# Fitting a helical minibinder to an alkyl sulfatase dimerisation domain

A surface that mixes greasy and charged side chains poses a chemical problem: a binder must cover the nonpolar patches without stranding charges away from water. The site studied here, mostly helical and running into a short C-terminal tail, offered such a mixture. It belonged to an alkyl sulfatase dimerisation domain-containing protein from Euryarchaeota, and the sequence may represent just one domain. Nothing was measured in a laboratory; every structure and every effect was a computer prediction.

Target: MSLKLNIWATGIKYQNVREGMTMVTEVITSEHKFTKMNPNVECALRDAQNCKMAGDYQLALNLYNDIISNDPSNARALHHKANVLDLMGNHTEAIRCYDSALECDPYDAEIWYNRGMTLRKIGQHEEGLENIKKGISLAMGDL

Starting 68-residue minibinder: MSERERLEKHLETLEKFRQPLQGTFLKVIRKAGEYSEEKLVKKLEEIEEIYQEIKSAADKVVEKLEKL

The predicted pose of the binder on its target:
């Protein structure tokens, strides 16, 4: 085996793979950078995100579904719902939800990237990589 | 928005891509005993491929920032 991983800049160590588990201390606090949106929607999105962070995935889904029922073209809510579905292992449903989000906002770099990551989880490696590269390209803009 | 601010936003978005990849790597490590050596290597090669795409993009943005 001649696997080379240059992951030093990201904090991923190749040698830790051979030594087993790496202990990770995580502090998950999402704050600051609110977009200027309808305040009721912003609060609902924050509440759903907090449920997701607490591991209450079904409650987070319910909250995102409430947002979507009032605004079916809310790309942000559709995108975040897809992310929760993916975390729950419902990858096919997540992909359909990413598709709905892309219909509303086809130039969102994060949606493309996350759809690609989910596609690879279900064995669609080539399409997954194409989606990941599109997300990266959109994130770079025209350099 | 200035050219510097635009490029800094690009880096911010690329960092959002990099962070979940670290989580994916850790999940693979936690489950390493469940995989054959061949399957483990393949999963790590997939992660490396994605990381290199992100890193290549980030390096280009940093290079441009350093010239401002």
């Amino acid at each position: 085996m001649s696997l080379k991983l240059n992951i030093w800049a990201t904090g991923i160590k190749y040698q830790n793979v051979r030594e087993g588990m790496t202990m990770v201390t995580e502090v998950i606090t999402s704050e600051h950078k609110f977009t200027k949106m309808n305040p009721n929607v912003e609060c609902a999105l924050r509440d759903a995100q907090n449920c997701k962070m607490a591991g209450d995935y079904q409650l987070a889904l319910n909250l995102y579904n409430d947002i979507i029922s009032n605004d079916p073209s809310n790309a942000r809510a559709l995108h975040h719902k897809a992310n929760v579905l993916d975390l729950m292992g419902n990858h096919t449903e997540a992909i359909r939800c990413y598709d709905s989000a892309l219909e509303c906002d086809p130039y969102d770099a994060e949606i493309w990237y996350n759809r690609g990551m989910t596609l690879r989880k279900i064995g669609q490696h080539e399409e997954g990589l194409e989606n990941i590269k599109k997300g990266i390209s959109l994130a770079m803009g025209d350099l | 928005m200035s050219e510097r601010e635009r490029l800094e936003k690009h880096l911010e978005t690329l960092e959002k891509f990099r962070q979940p990849l670290q989580g994916t790597f850790l999940k693979v490590i936690r489950k390493a005993g469940e995989y054959s050596e061949e399957k483990l290597v393949k999963k790590l090669e997939e992660i490396e491929e994605i990381y290199q795409e992100i890193k290549s993009a980030a390096d280009k943005v940093v290079e441009k920032l350093e010239k401002l």

In the starting model, the binder's helix 1 lay against target Glu110, Tyr113 and Ala139, while helix 2 ran past Arg120, Lys133 and Met140. Each mutant was built on the baseline, the best design up to that point, and compared with it. Mutations always refer to the binder.

## Helix 1 and the surface beneath it

Q22K underperformed the starting design in silico. Binder Gln22 had made no steady contact with the target, yet the lysine mutant could not be docked with confidence. The added positive charge broke no identifiable interaction, so the contacts left this result unexplained.

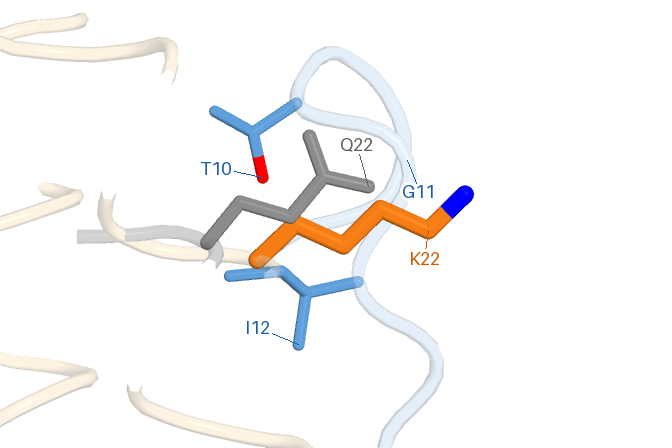
Q22K overlaid on the earlier pose near target Thr10, Gly11 and Ile12, with the old side chain gray, the new one orange and target residues blue. Here and below, any dashes link polar atoms that lie close in one sampled model; the text counts only contacts that most of the models share.

With I29V, the modelled interaction was essentially unchanged. Neither isoleucine nor the shorter valine engaged the target consistently, which probably made the lost carbon unimportant, although the pose moved.

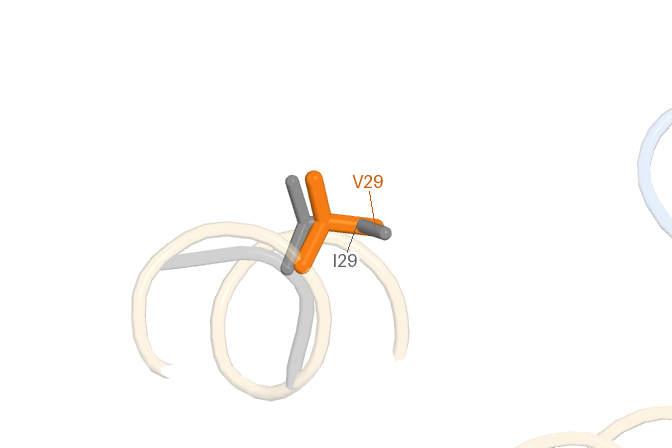
I29V, with the old binder overlaid on the new pose and no target residue close enough to draw.

T13I also came out level in silico. Isoleucine rested on target Ala139 as threonine had, while the binder shifted and its Tyr51 lost contact with target Ile7. Both side chains are compact and branched at the beta carbon, and the threonine hydroxyl appeared dispensable. The starting design remained the baseline.

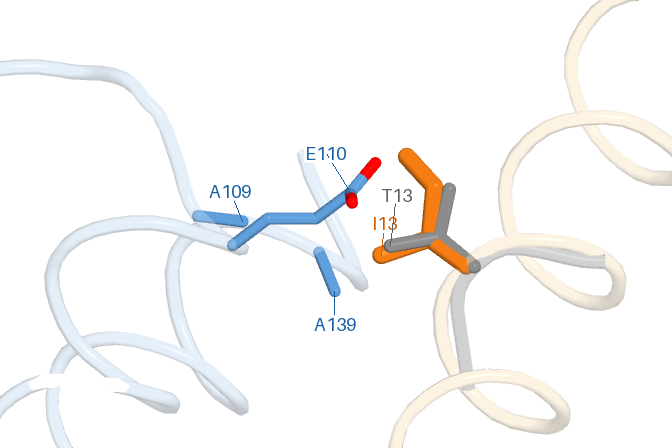
T13I beside target Ala109, Glu110 and Ala139, with the old binder overlaid on the new pose.

F17V/K64M made the modelled interaction much weaker. Binder Phe17 had nestled among target Ala109, Glu110, Tyr113, Gly135, Ile136 and Ala139, with a backbone hydrogen bond to Tyr113, whereas Lys64 had only grazed target Leu143. The mutant had no reliable pose. Valine cannot fill the space of a phenyl ring, making F17V the likelier cause, but the pair did not separate the two effects.

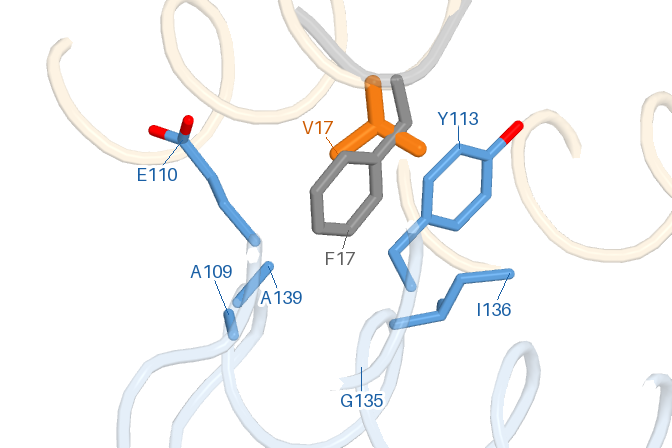
F17V overlaid on the earlier pose among target Ala109, Glu110, Tyr113, Gly135, Ile136 and Ala139.

## Along helix 2

L7S/A57V performed about as well as the baseline in silico. Serine gave up binder Leu7's faint contact with target Leu143, while Val57 reached target Ile136 in addition to Met140. As the pose shifted, binder Glu49 gained a salt bridge to target Arg120 and Leu14 moved from Ala139 to Met140, but binder His10 and Thr13 lost interactions with Ala139. Gains and losses may have cancelled, and the pair was not kept.

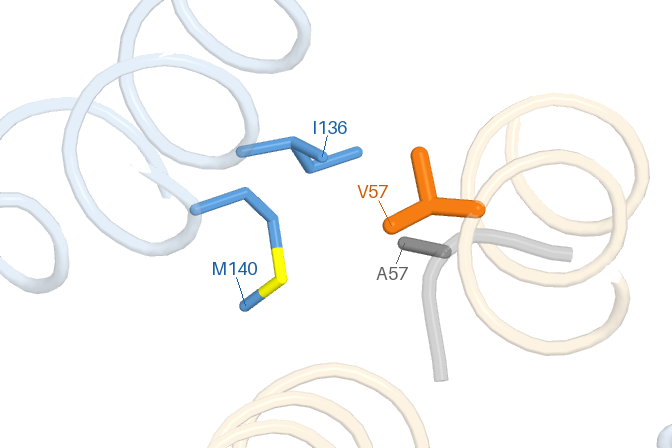
A57V beside target Ile136 and Met140.

K42F outperformed the baseline in silico and replaced it. Binder Lys42 had found no lasting partner, whereas phenylalanine packed against target His125. A flat, rigid ring can cover a histidine with little loss of freedom, so the mutation plausibly extended the interface at its edge.

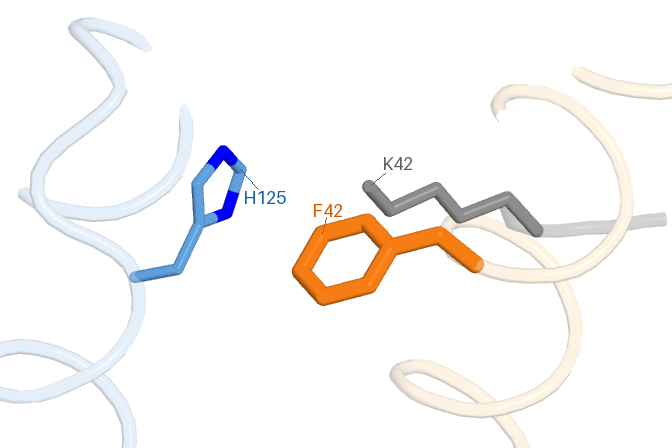
K42F beside target His125.

## Around the target's Tyr113, Ala139 and N-terminal segment

The modelled interaction became far weaker with F17E. In place of the ring's broad packing around target Tyr113 and Ile136, the mutant offered a carboxylate, and no convincing complex emerged. Burying a charge is costly because it must shed water, and nearby target Glu110 may have added repulsion. This time the loss belonged to position 17 alone.

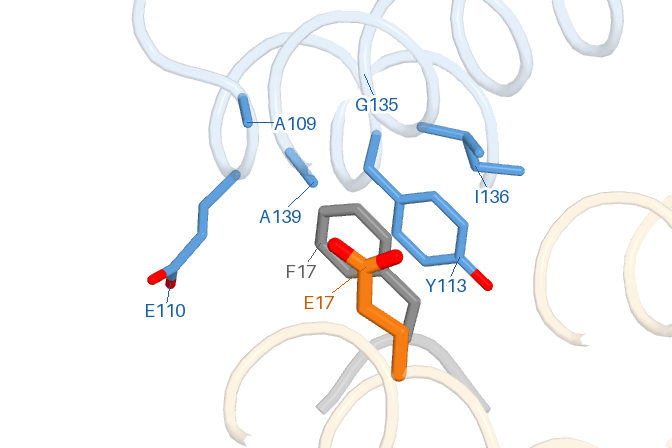
F17E overlaid on the earlier pose among target Ala109, Glu110, Tyr113, Gly135, Ile136 and Ala139.

T13R underperformed by a wide margin in silico. Binder Thr13 had sat against target Ala139, and with arginine the binding mode became uncertain. Target Glu110 was nearby as a possible salt-bridge partner, but proximity does not guarantee usable geometry. Since isoleucine had been tolerated, arginine's length or charge probably suited this close approach poorly.

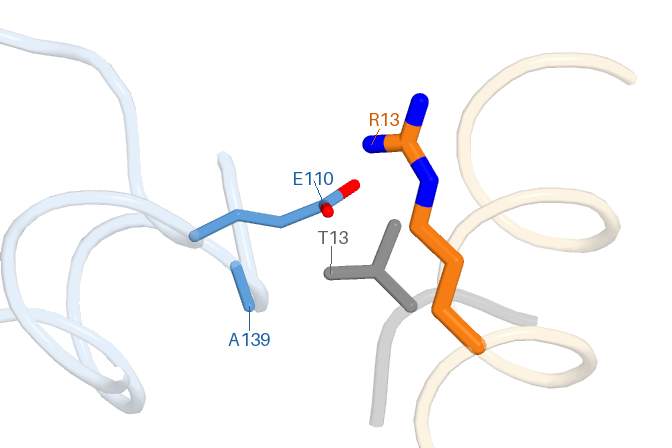
T13R overlaid on the earlier pose near target Glu110 and Ala139.

V41Y/A57Y left the modelled interaction about where it was. Binder Tyr41 touched target Met1 as valine had, and Tyr57 spread beyond Met140 to Ile136 and Leu143. The pose shifted, bringing binder Glu49 into a salt bridge with target Arg120 but costing binder His10 its hydrogen bonds to the backbone of Ala139 and Met140. As in the Val57 mutant, extra packing came with losses on helix 1, and the pair was dropped.

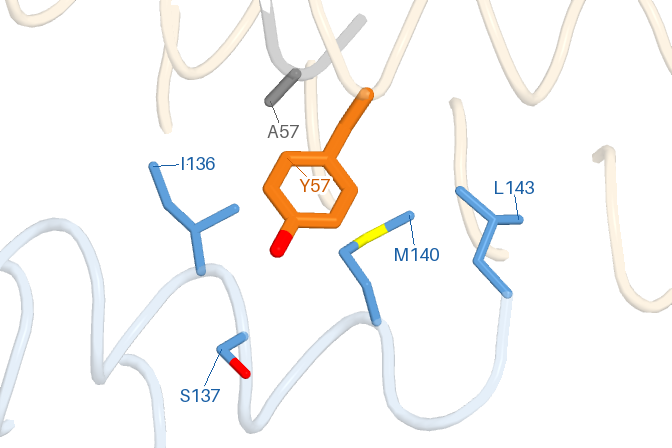
A57Y beside target Ile136, Ser137, Met140 and Leu143.

Q22F made no appreciable difference in silico. In this baseline, binder Gln22 lay against target Trp8, but phenylalanine held no steady contact. An aromatic neighbour was not enough to produce ring stacking, and the glutamine contact seemed to contribute little.

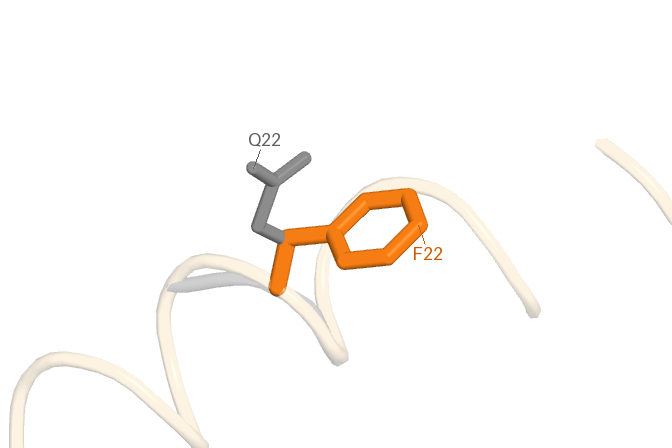
Q22F, with the old binder overlaid on the new pose and no target residue close enough to draw.

## The target's C-terminal helix and tail

With H10K, the modelled interaction got much stronger, and this mutant became the baseline. Binder His10 had hydrogen-bonded to the backbone of target Ala139 and Met140, packing on both and on Gly141. Lysine kept the Met140 bond and laid its chain along Met140 and Leu143. Binder Val61 also reached Met140, although Leu14 and Phe17 lost contact with Ala139, and Glu49 lost a salt bridge to target Lys133.

The C-terminal end of a helix exposes carbonyl oxygens that welcome a positive hydrogen-bond donor. Lysine may have met that need while reaching the greasy residues alongside, suggesting that the placement of contacts mattered more than their number.

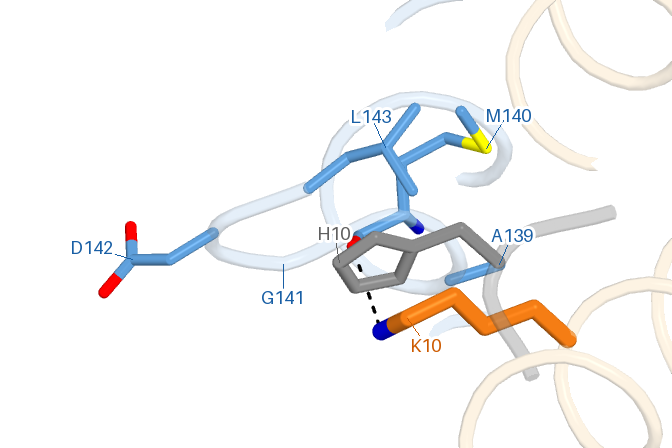
H10K beside target Ala139, Met140, Gly141, Asp142 and Leu143.

E8N neither strengthened nor weakened the modelled interaction noticeably. Position 8 had no stable partner before or after losing its charge. Elsewhere, binder Arg6 and Lys64 gained hydrogen bonds to the backbone of target Asp142 and Leu143, respectively, and binder Leu21 met target Met117, all without a net benefit.

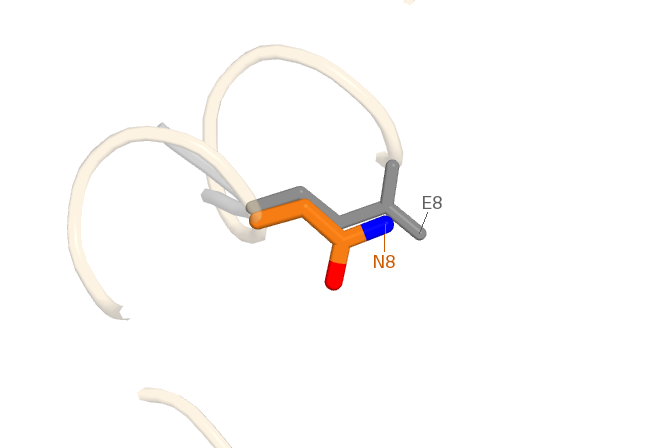
E8N, with the old binder overlaid on the new pose and no target residue close enough to draw.

F17K heavily underperformed the baseline in silico. The ring had still been enclosed by target Ala109, Glu110, Tyr113, Gly135 and Ile136, and lysine gave no dependable pose. A charge opposite to that of Glu110 thus failed as glutamate had. Together with the valine-containing mutant, this suggested a need for a large nonpolar side chain.

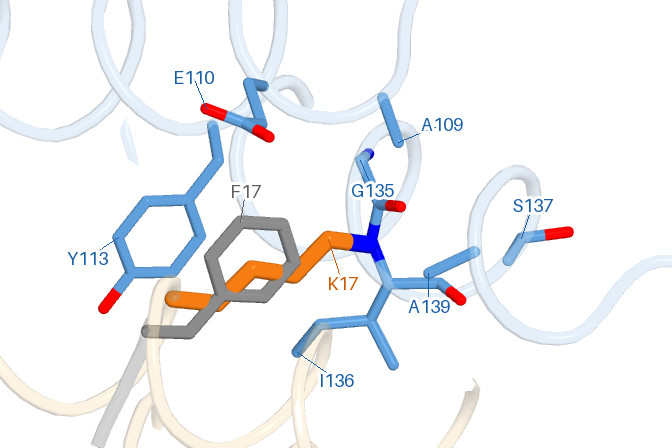
F17K overlaid on the earlier pose among target residues including Glu110, Tyr113, Gly135 and Ile136.

K10R/Q22E weakened the modelled interaction sharply. Binder Arg10 kept lysine's hydrogen bond to the target Met140 backbone and its packing on Met140 and Leu143. Glu22 lost only a marginal contact with target Trp8, and the pose shifted. These small contact changes did not account for so large a drop, and neither mutation was tested alone.

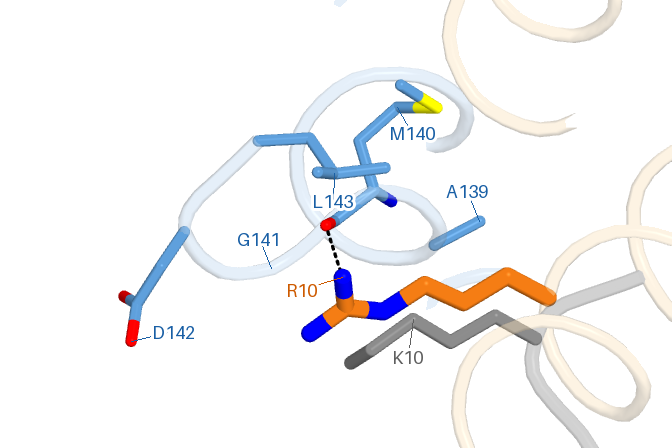
K10R beside target Ala139, Met140, Gly141, Asp142 and Leu143.

## Near the target's Ile136, Lys133 and Tyr113

I54V matched the baseline in silico. The shorter side chain stayed on target Ile136 but no longer reached Tyr113, which binder Ile50 now touched. That neighbour may have compensated for the missing carbon.

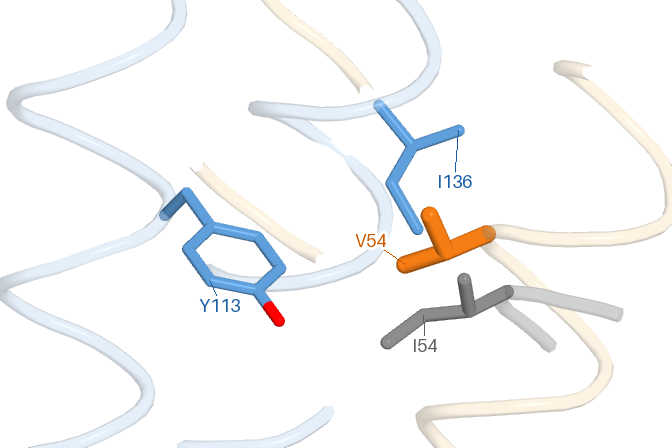
I54V beside target Tyr113 and Ile136.

After E53D, the modelled interaction held roughly steady. Binder Glu53 had formed a salt bridge with target Lys133, while the shorter aspartate only brushed Lys133 and Ile136. Among other adjustments, binder Phe17 regained target Ala139 and Val61 left Met140. Surface salt bridges compete with water and often contribute little, which may have been the case here. The baseline did not change.

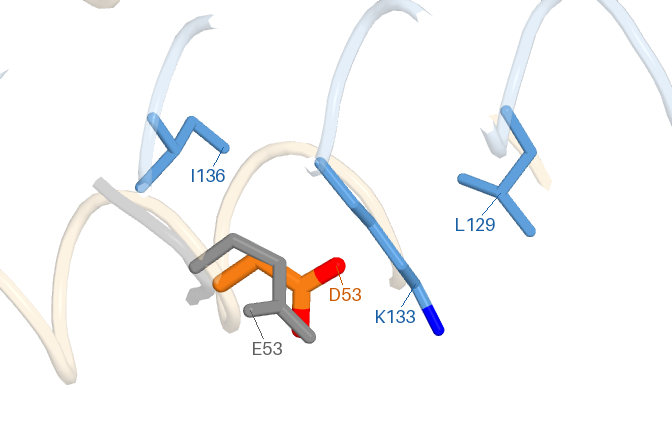
E53D beside target Leu129, Lys133 and Ile136.

P20N/Q22K outperformed the baseline in silico, and both mutations were kept. Binder Pro20 had made no steady contact, but asparagine packed on target Tyr113 and hydrogen-bonded to it. Lys22 gave up glutamine's slight contact with target Trp8. Binder Leu14, Thr24 and Lys64 gained interactions with target Ala139, Met117 and Leu143, respectively, while Ile54 left Tyr113 and Val61 left Met140 and Leu143.

Replacing proline also restores a backbone NH, which may have eased helix 1. P20N was the more plausible contributor, since Q22K alone had weakened the modelled interaction in the starting design. That background was different, however, and P20N was never isolated.

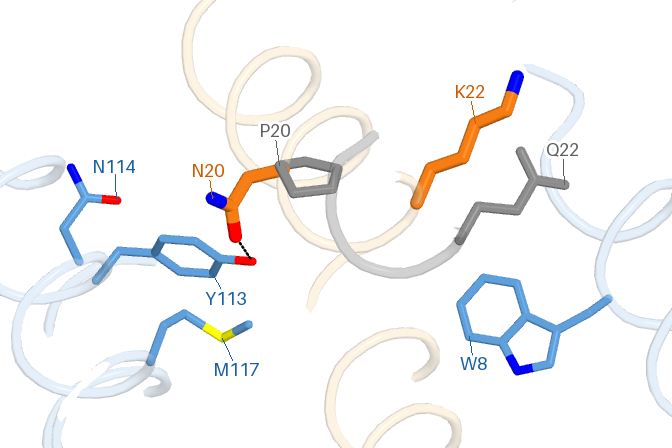
P20N/Q22K with target Trp8, Tyr113, Asn114 and Met117.

## The interface as a whole

The best design carried H10K/P20N/Q22K/K42F. It far outperformed the start in silico, and its interface was predicted with confidence.

Final design: MSERERLEKKLETLEKFRQNLKGTFLKVIRKAGEYSEEKLVFKLEEIEEIYQEIKSAADKVVEKLEKL

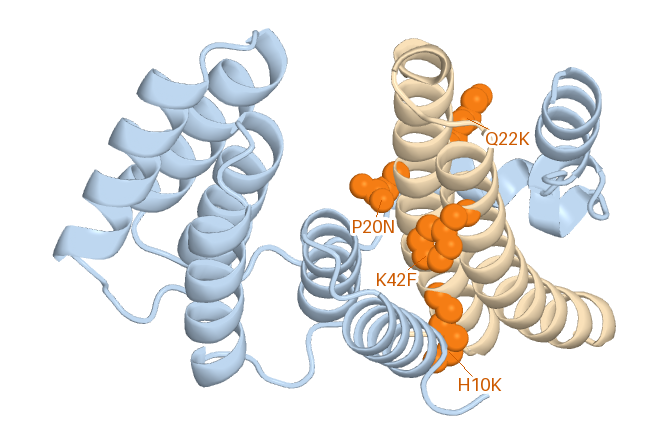
The whole final complex, with the target pale blue, the binder pale orange and side chains that differ from the start as orange spheres.

The predictions favored a large nonpolar anchor, phenylalanine, at binder position 17, set among target Tyr113, Gly135 and Ile136. They favored lysine at position 10, against the end of the target's helix at Met140, and phenylalanine at position 42, against target His125. Asparagine at position 20 offered a polar partner for target Tyr113, though its support came only from a double mutant. Position 13 suited a compact threonine or isoleucine over target Ala139.

Helix 2 supplied the supporting surface, with binder Ile50 on target Ile132, Ile54 on Ile136 and Ala57 on Met140. Binder Lys16 and Glu46 paired with target Glu110 and Arg120, but their importance went untested. Shortening position 53 or 54 was tolerated, and mutants with a larger residue 57 brought no net gain.

The clearest things to avoid, on these predictions, were either charge at position 17 and arginine at position 13. Shrinking the anchor and the K10R/Q22E combination also warranted caution, although the blame within each double mutant remained unresolved.